The target is L-threonylcarbamoyladenylate synthase from Mycobacteriales: MSRTVDATDPQNREAALDTAANAVKGGRLVVLPTDTVYGIGCDAFDNEAVAALLRAKGRGPDMPVPVLVPSWTTIQGLVREYTYNMRKLVEAFWPGGLSMVVHQAPSLPWNLGDTRGTVMLRMPNQPIALELLERTGPMAVSSANISGQPPATNVQMAEDQLGADVTTYIDGGEAHHGVASTIVDLSSGRPRILREGAATTERVAEVLGMSSAELRGDV

The starting binder is a nanobody, numbered sequentially rather than by an antibody scheme: QVQLVESGGGLVQPGGSLRLSCVDSRSSIRNKDPNWYRQAPGKERELVAALEFEGLESYADSVKGRFTISRDNAKNTVYLQMRDLKPEDTAVYYCNLYSPREYVRSPWGQGTQVTVSS

This is the structural model for those sequences.
Amino acid sequence: MSRTVDATDPQNREAALDTAANAVKGGRLVVLPTDTVYGIGCDAFDNEAVAALLRAKGRGPDMPVPVLVPSWTTIQGLVREYTYNMRKLVEAFWPGGLSMVVHQAPSLPWNLGDTRGTVMLRMPNQPIALELLERTGPMAVSSANISGQPPATNVQMAEDQLGADVTTYIDGGEAHHGVASTIVDLSSGRPRILREGAATTERVAEVLGMSSAELRGDV
Amino acid sequence: QVQLVESGGGLVQPGGSLRLSCVDSRSSIRNKDPNWYRQAPGKERELVAALEFEGLESYADSVKGRFTISRDNAKNTVYLQMRDLKPEDTAVYYCNLYSPREYVRSPWGQGTQVTVSS
Repeated sequence: MSRTVDATDPQNREAALDTAANAVKGGRLVVLPTDTVYGIGCDAFDNEAVAALLRAKGRGPDMPVPVLVPSWTTIQGLVREYTYNMRKLVEAFWPGGLSMVVHQAPSLPWNLGDTRGTVMLRMPNQPIALELLERTGPMAVSSANISGQPPATNVQMAEDQLGADVTTYIDGGEAHHGVASTIVDLSSGRPRILREGAATTERVAEVLGMSSAELRGDV
Repeated sequence: QVQLVESGGGLVQPGGSLRLSCVDSRSSIRNKDPNWYRQAPGKERELVAALEFEGLESYADSVKGRFTISRDNAKNTVYLQMRDLKPEDTAVYYCNLYSPREYVRSPWGQGTQVTVSS
């Protein structure tokens, strides 16, 4: 049932991405490279697929699944309000290692877990992932591992853990980044950094016109 | 609920090693992202290391290759292994937990002093 498709060669990439996109559109799980680690993903708007993703990882809905997007313009339909702070972060850091927690648009027909009306959004800096996302639209994506086991940096590690739960494994080579995304919360009043990763607190604060202490919530 | 206590600091010569510990005796760290920060006198608190609950590590450029963050879920303990210590590593070190479930961070603890001098 599972297949691995080779996206490392440009001549193979189109067919590999078409295969993976069809699996996503069919409500199935795929594994894809990202700019951090390999991810397991599905159509963000397919609630049965999201539930299957959580089961494959051995995790419950109390750990909500982030959403990857193909472009910054995609998020305007996903968020309650596209604010100035969102625009500043997107312009400075996307595509890249910055995630935003924002209020989702009302009445979106998705269930990403216990999100409390929010969504975590990122545009990954990985060409294979972006090309897939352009075909599929927004995807719910988590690290490609059974919870508690090491994150996958190549397709073989992902397949060893996830097996037949995944319909298509996209081989994009070795993931070169071991750095988690920075998470900025824009849903709770003043911007707050929740986790520093690829984008430093100082860089994010500068972009937002805040001090680092304000962004951490120290003042 | 969360109460973190840092320990393991001390005085060490340049090139030396220390292992810092951070213990939470009241709640589980299993599904949380531990972070280590430091604050030198007259400077702002800065991130040193972060560990995503699924195992992905992040480090400040100034400490890459010298520091390692880890956890022991059974002991509810977070570690920062520091090697090849330099005078500029002198600071009070704090651990902190980010809870992805609630999108919140723990309160700051007292910290543990690390002093690197000849």

The site spans strands and loops of the target, including Met63, Pro64, Val101, Met120, Ala180 and the stretch from Ile193 to Gly197, and reaches Arg216 on a helix. The nanobody meets it with its three binding loops, CDR1 to CDR3, and part of its framework. Every structure and outcome here is computed, not measured.

Problem: What happens when the starting binder takes Asn35→Gln in CDR1, Phe53→Tyr in CDR2 and Tyr98→Ser in CDR3?

Solution: Predicted affinity is about the same, so the starting design remains the current lead. Gln35 gains a hydrogen bond to the backbone of target Glu196, and Tyr53 gains one to target Arg59. Position 98 trades packing against target Ile183 and Leu194 for a hydrogen bond to the Leu194 backbone. Gains and losses may cancel.

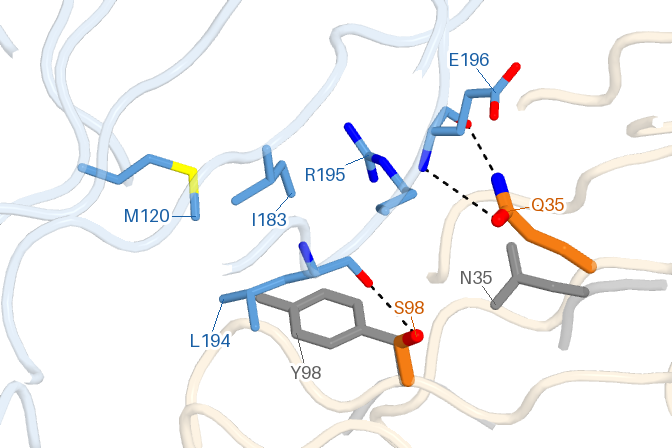
Tyr98→Ser and Asn35→Gln near target Ile183, Leu194 and Glu196, with old side chains gray, new ones orange and target residues blue. In every panel, a dashed line is a polar contact in that particular model; a bond that most other predictions lack is treated as absent in the text.

Problem: What does Glu102→Gly do in CDR3?

Solution: Predicted affinity rises, and this variant becomes the current lead. Glu102 only grazes target Arg116, Gly102 has no lasting contact, and binder Arg101 loses its backbone hydrogen bond to Arg116. These contacts do not explain the gain, though glycine may let the loop settle more comfortably.

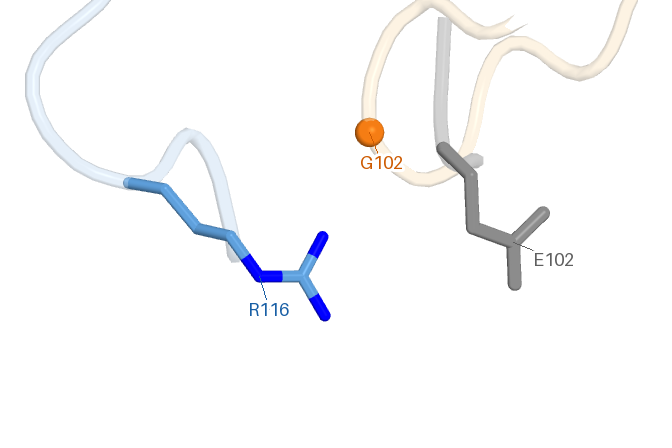
Glu102→Gly beside target Arg116.

Problem: How do Glu54→Asp and Leu56→Ile in CDR2 fare alongside Tyr98→Leu?

Solution: Predicted affinity falls sharply, and the changes are dropped. In the current lead, Glu54 forms salt bridges with target Lys57 and Arg59, Leu56 lies against target Gly178 to Ala180, and Tyr98 covers target Ile183, Leu194 and Arg195. The variant has no reliable bound arrangement. Altered reach and shape may matter, but this step cannot single out a cause.

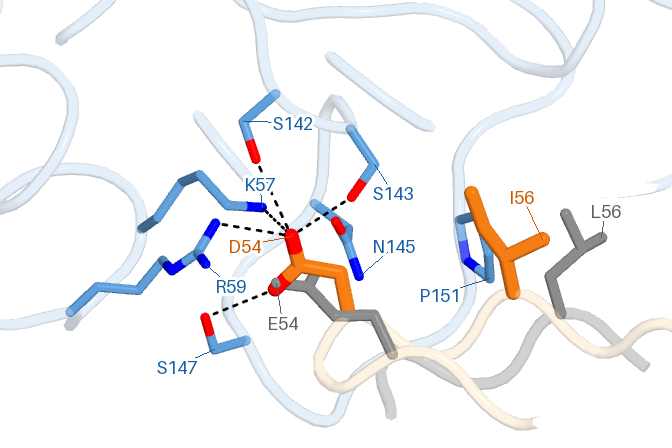
Glu54→Asp and Leu56→Ile near target Lys57, Arg59, Ser143 and Asn145.

Problem: What about Tyr98→Val alone?

Solution: The variant is expected to be a much weaker binder and is set aside. It cannot be placed with confidence, and valine is probably too short to replace the ring against target Ile183, Leu194 and Arg195. Size is not the whole story, since serine is tolerated in the first step, perhaps through its hydrogen bond or its accompanying changes.

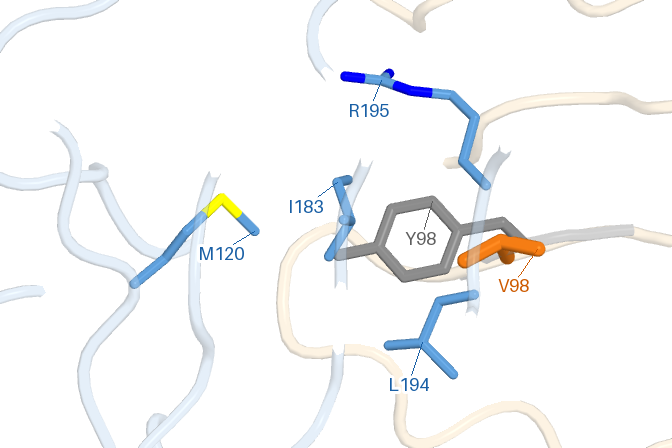
Tyr98→Val with target Ile183, Leu194 and Arg195.

Problem: In CDR1, what follows from Asn31→Gly?

Solution: Predicted affinity is much higher, and Gly31 joins Gly102 in the current lead. Asn31 rests against target Met63, whereas glycine hardly reaches it, so no new contact accounts for the result. One possibility is that glycine permits a backbone shape better suited to the site.

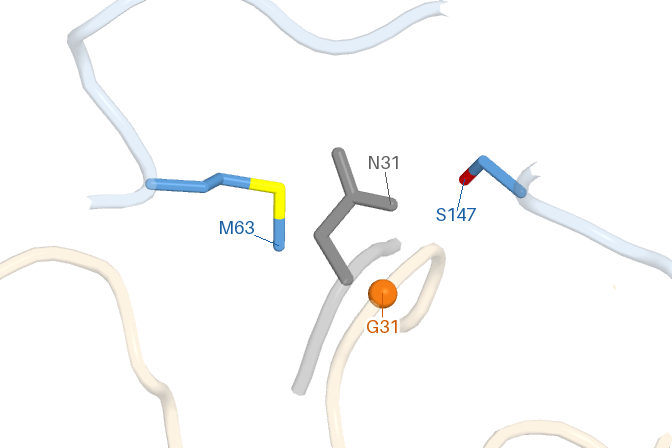
Asn31→Gly near target Met63 and Ser147.

Problem: How does CDR3 respond to Tyr103→Ile?

Solution: The calculation strongly disfavors it, so Tyr103 stays. The tyrosine lies on a nonpolar patch formed by target Pro64, Val101 and Met120, while the isoleucine variant finds no dependable pose. A branched hydrophobic side chain seems a poor substitute for a flat ring here.

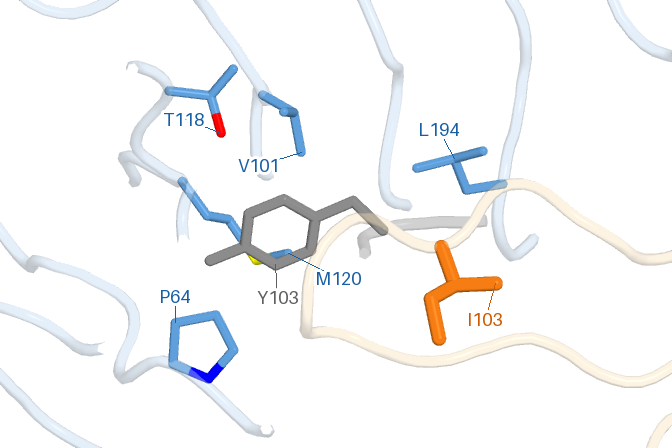
Tyr103→Ile, laid onto the earlier design's pose, near target Pro64, Val101 and Met120.

Problem: What does reversing a CDR2 charge with Glu54→Arg do?

Solution: Predicted affinity drops steeply, and the current lead stands. Glu54 now sits against target Gly148, but in an earlier lead it pairs with target Lys57 and Arg59. Arginine could be repelled by that positive neighborhood or be too bulky; with no trustworthy pose for the variant, both remain guesses.

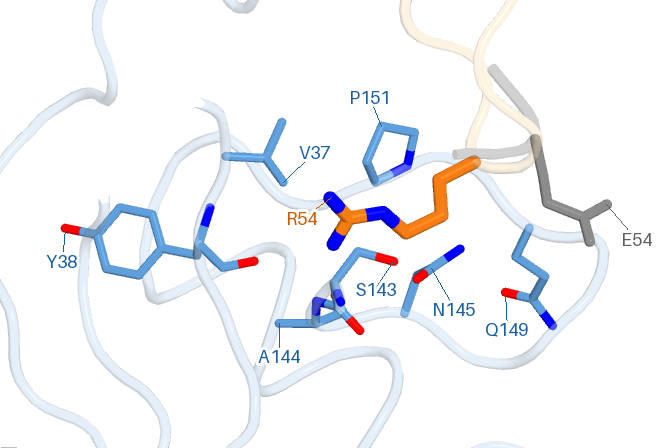
Glu54→Arg, laid onto the earlier design's pose, near target Ser143, Asn145 and Pro151.

Problem: What is the effect of Tyr103→Gly?

Solution: A far weaker binder is expected, and the change is discarded. No convincing complex emerges. Glycine leaves nothing to cover target Pro64, Val101 and Met120, which suggests that the benefit of glycine next door at binder position 102 is specific to that position.

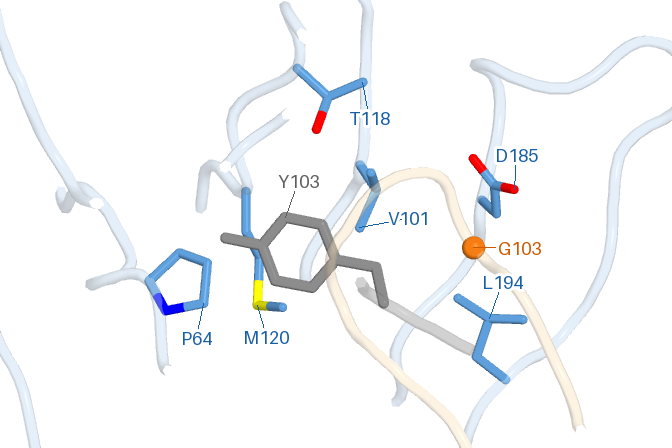
Tyr103→Gly with target Pro64, Val101 and Met120.

Problem: Where does Tyr103→Leu leave the design?

Solution: Predicted affinity is far lower, so tyrosine is retained. Leucine branches farther from the backbone than isoleucine, yet this variant also lacks a settled pose. The target patch at Pro64, Val101 and Met120 appears to need more than hydrophobicity, plausibly a broad aromatic face.

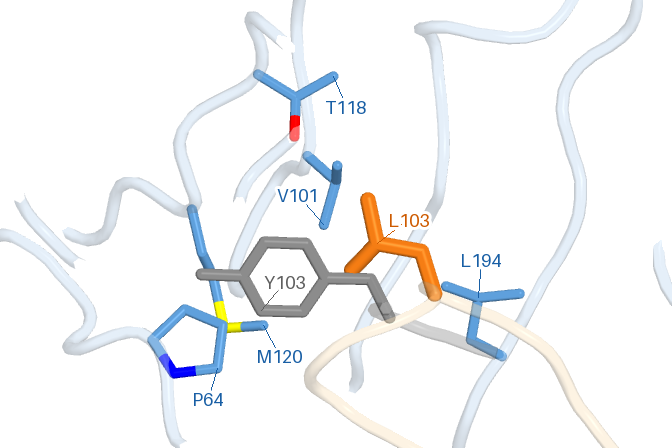
Tyr103→Leu beside target Pro64, Val101 and Met120.

Problem: What comes of removing a CDR2 charge with Glu52→Gln?

Solution: The change is favored by the calculation and enters the current lead. Gln52 keeps the packing against target Ala180 and Arg195 and adds a hydrogen bond to the Ala180 backbone. An amide can donate a hydrogen bond where a carboxylate cannot, which may explain the gain. Elsewhere, binder Arg45 gains a salt bridge with target Asp218.

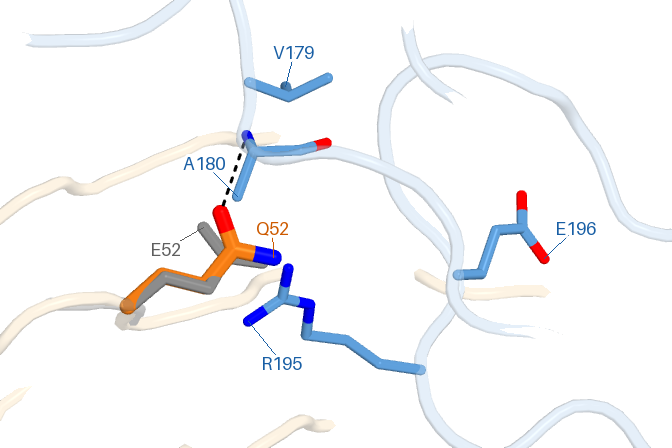
Glu52→Gln near target Ala180, Arg195 and Glu196.

Problem: How does Pro100→Trp play out in CDR3?

Solution: Predicted affinity falls, and Pro100 is kept. Proline touches target Met63, and tryptophan reaches target Arg59 as well. However, binder Asp33 loses its packing against target Arg195, and binder Phe53 loses a backbone hydrogen bond to target Asn145. The larger ring may gain local contact at the expense of the other loops.

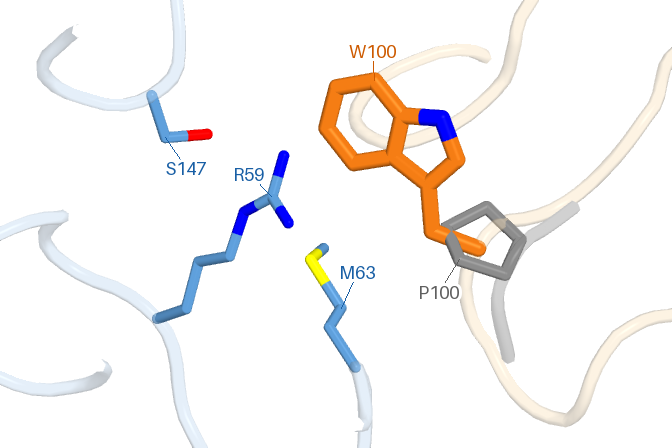
Pro100→Trp with target Arg59, Met63 and Ser147.

Problem: What if CDR2 takes Gln52→Glu, Glu54→Asp and Leu56→Ile together?

Solution: The combination is heavily disfavored by the calculation and goes no further. In the current lead these positions meet target Ala180, Arg195, Gly148 and Val179; the variant has no reliable placement. Since earlier leads dock with Glu52, suspicion falls on the pair at 54 and 56, though neither is tested alone.

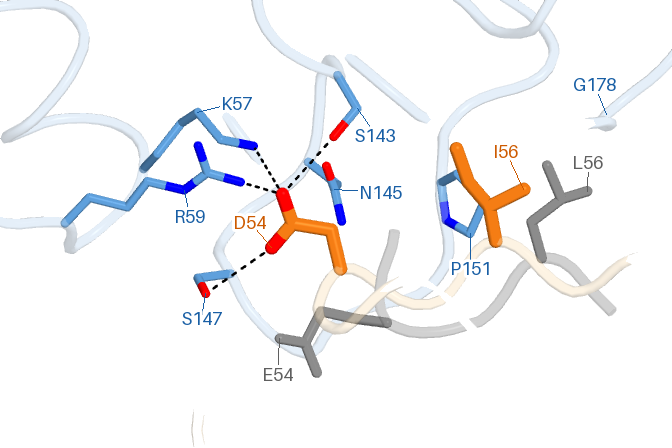
Glu54→Asp and Leu56→Ile near target Asn145, Ser147, Pro151 and Gly178.

Problem: What happens when Tyr103→Phe removes the hydroxyl from the ring?

Solution: Predicted affinity is essentially unchanged, and the current lead keeps tyrosine. Phe103 preserves the contacts with target Pro64, Val101 and Met120 and also touches target Val119. Set beside isoleucine, leucine and glycine, this suggests that the ring matters and the hydroxyl is dispensable.

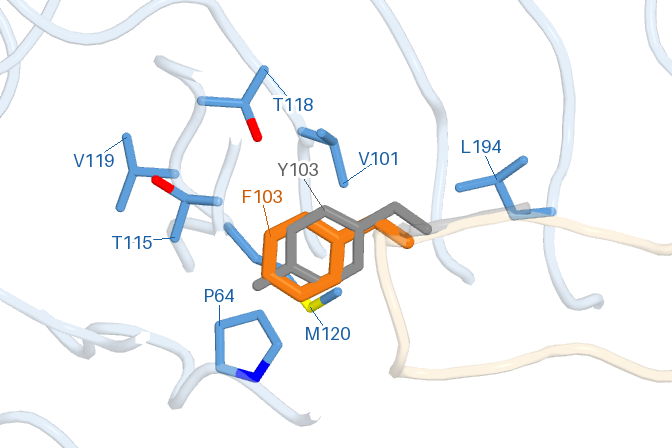
Tyr103→Phe with target Pro64, Val101, Val119 and Met120.

Problem: How does the binder fare with Glu54→Tyr in CDR2 plus Tyr98→Glu and Arg105→Ile in CDR3?

Solution: Predicted affinity falls a long way, and none is kept. The nanobody adopts a different pose, with Tyr54 on target Pro64, Val101 and Met120, the patch that binder Tyr103 covers in the current lead. Glu98 loses the tyrosine's packing, and Ile105 loses arginine's hydrogen bonds to the backbones of target Ile193 and Arg216. The new contacts apparently fail to replace the old, but the changes cannot be judged separately.

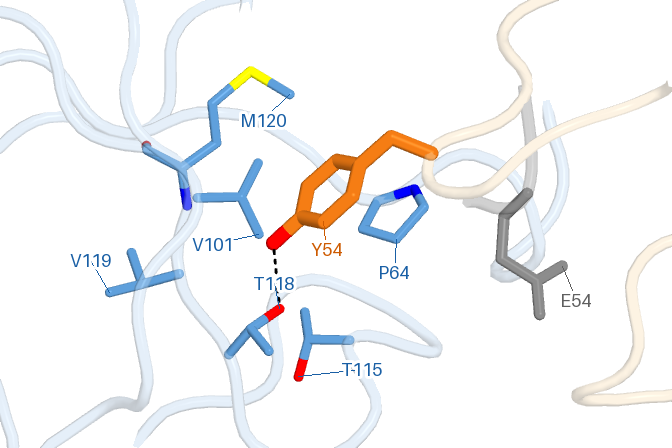
Glu54→Tyr, with the old binder laid onto the new pose, near target Pro64, Val101, Thr118 and Met120.

Problem: What results from Gly55→Glu in CDR2 with Tyr103→Ala and Arg105→Gln?

Solution: This is expected to be a much weaker binder, so the current lead holds. Its position on the target is uncertain. Gly55 only brushes target Pro151, whereas Tyr103 covers the nonpolar patch and Arg105 bonds to the target backbone. Losing the ring could suffice, given the earlier steps, but the other changes may contribute.

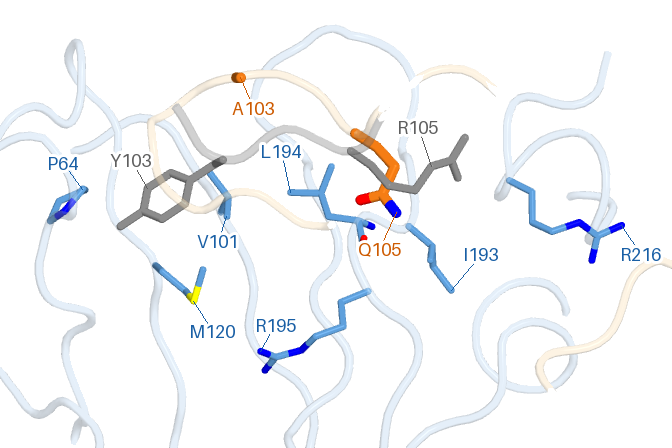
Tyr103→Ala and Arg105→Gln, laid onto the earlier design's pose, near target Val101, Met120, Ile193 and Arg216.

Problem: What do Gln52→Trp and Ser58→Asn in CDR2 do together with Tyr103→Trp?

Solution: Predicted affinity is higher, and all three pass into the current lead. Trp52 gives up the hydrogen bond to target Ala180 but extends its packing to target Val179 and Gly197. Trp103 keeps the nonpolar patch and adds target Thr115, Thr118 and Val119. Asn58, like serine, makes only glancing contact. Broader coverage by the rings plausibly outweighs losses such as binder Leu56 leaving target Val179, although no change is isolated.

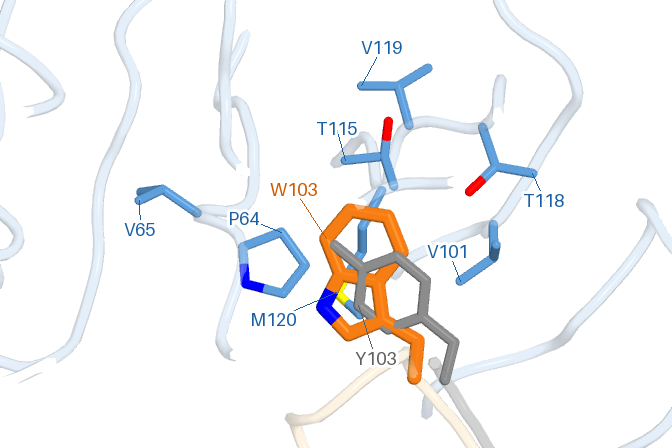
Tyr103→Trp with target Pro64, Val101, Thr115, Thr118, Val119 and Met120.

Problem: In CDR1, what is the effect of Asp33→Val?

Solution: Predicted affinity is much lower, and Asp33 stays. The aspartate forms a salt bridge with target Arg195, which valine cannot make, and the variant yields no credible pose. That charge pair probably helps anchor the interface.

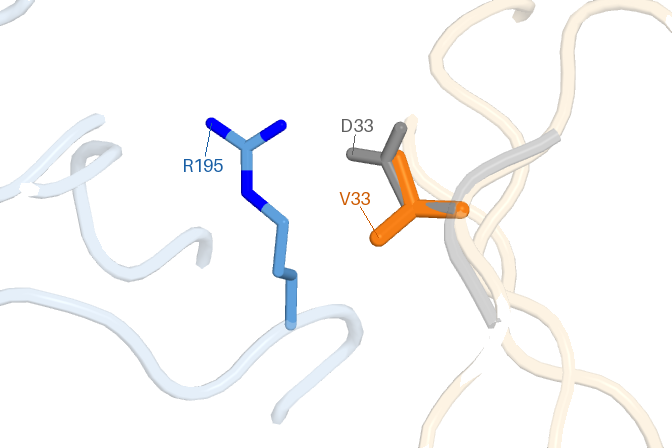
Asp33→Val, laid onto the earlier design's pose, beside target Arg195.

The best design overall carries Asn31→Gly, Glu52→Trp, Ser58→Asn, Glu102→Gly and Tyr103→Trp. Its interface is confidently modelled, and it is expected to be a much stronger binder than the starting nanobody.

Its sequence is: QVQLVESGGGLVQPGGSLRLSCVDSRSSIRGKDPNWYRQAPGKERELVAALWFEGLENYADSVKGRFTISRDNAKNTVYLQMRDLKPEDTAVYYCNLYSPRGWVRSPWGQGTQVTVSS

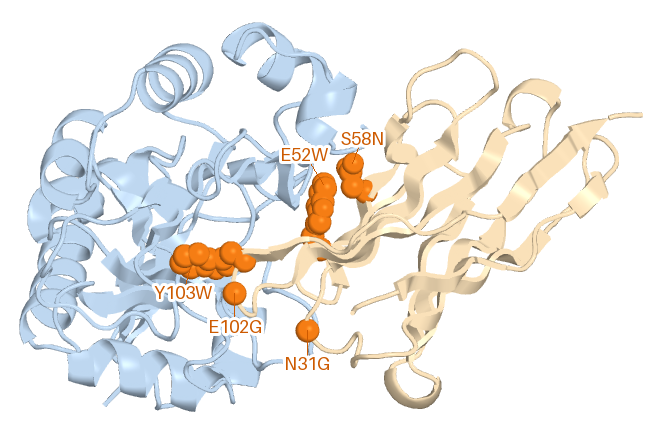
The final complex, with the target pale blue, the binder pale orange and side chains that differ from the start as orange spheres.

What, then, does this target want from a binder? The predictions favor an aromatic ring at binder position 103, over target Pro64, Val101 and Met120. Tyrosine and phenylalanine serve about equally, and tryptophan is part of the best combination. Around target Arg195, they favor acidic Asp33, the ring of Tyr98, and a neutral residue at 52, either glutamine or, in that same combination, tryptophan. They also favor glycine at binder positions 31 and 102, for reasons the contacts leave open.

The best design keeps binder Arg105 bonded to the target backbone, and framework residues Glu44, Arg45 and Trp108 against target Arg216 and Asp218, although no step tests these individually. The predictions argue against non-aromatic residues at binder position 103, valine at 33 or 98, arginine at 54, tryptophan at 100, and the seemingly mild pairing of Asp54 with Ile56.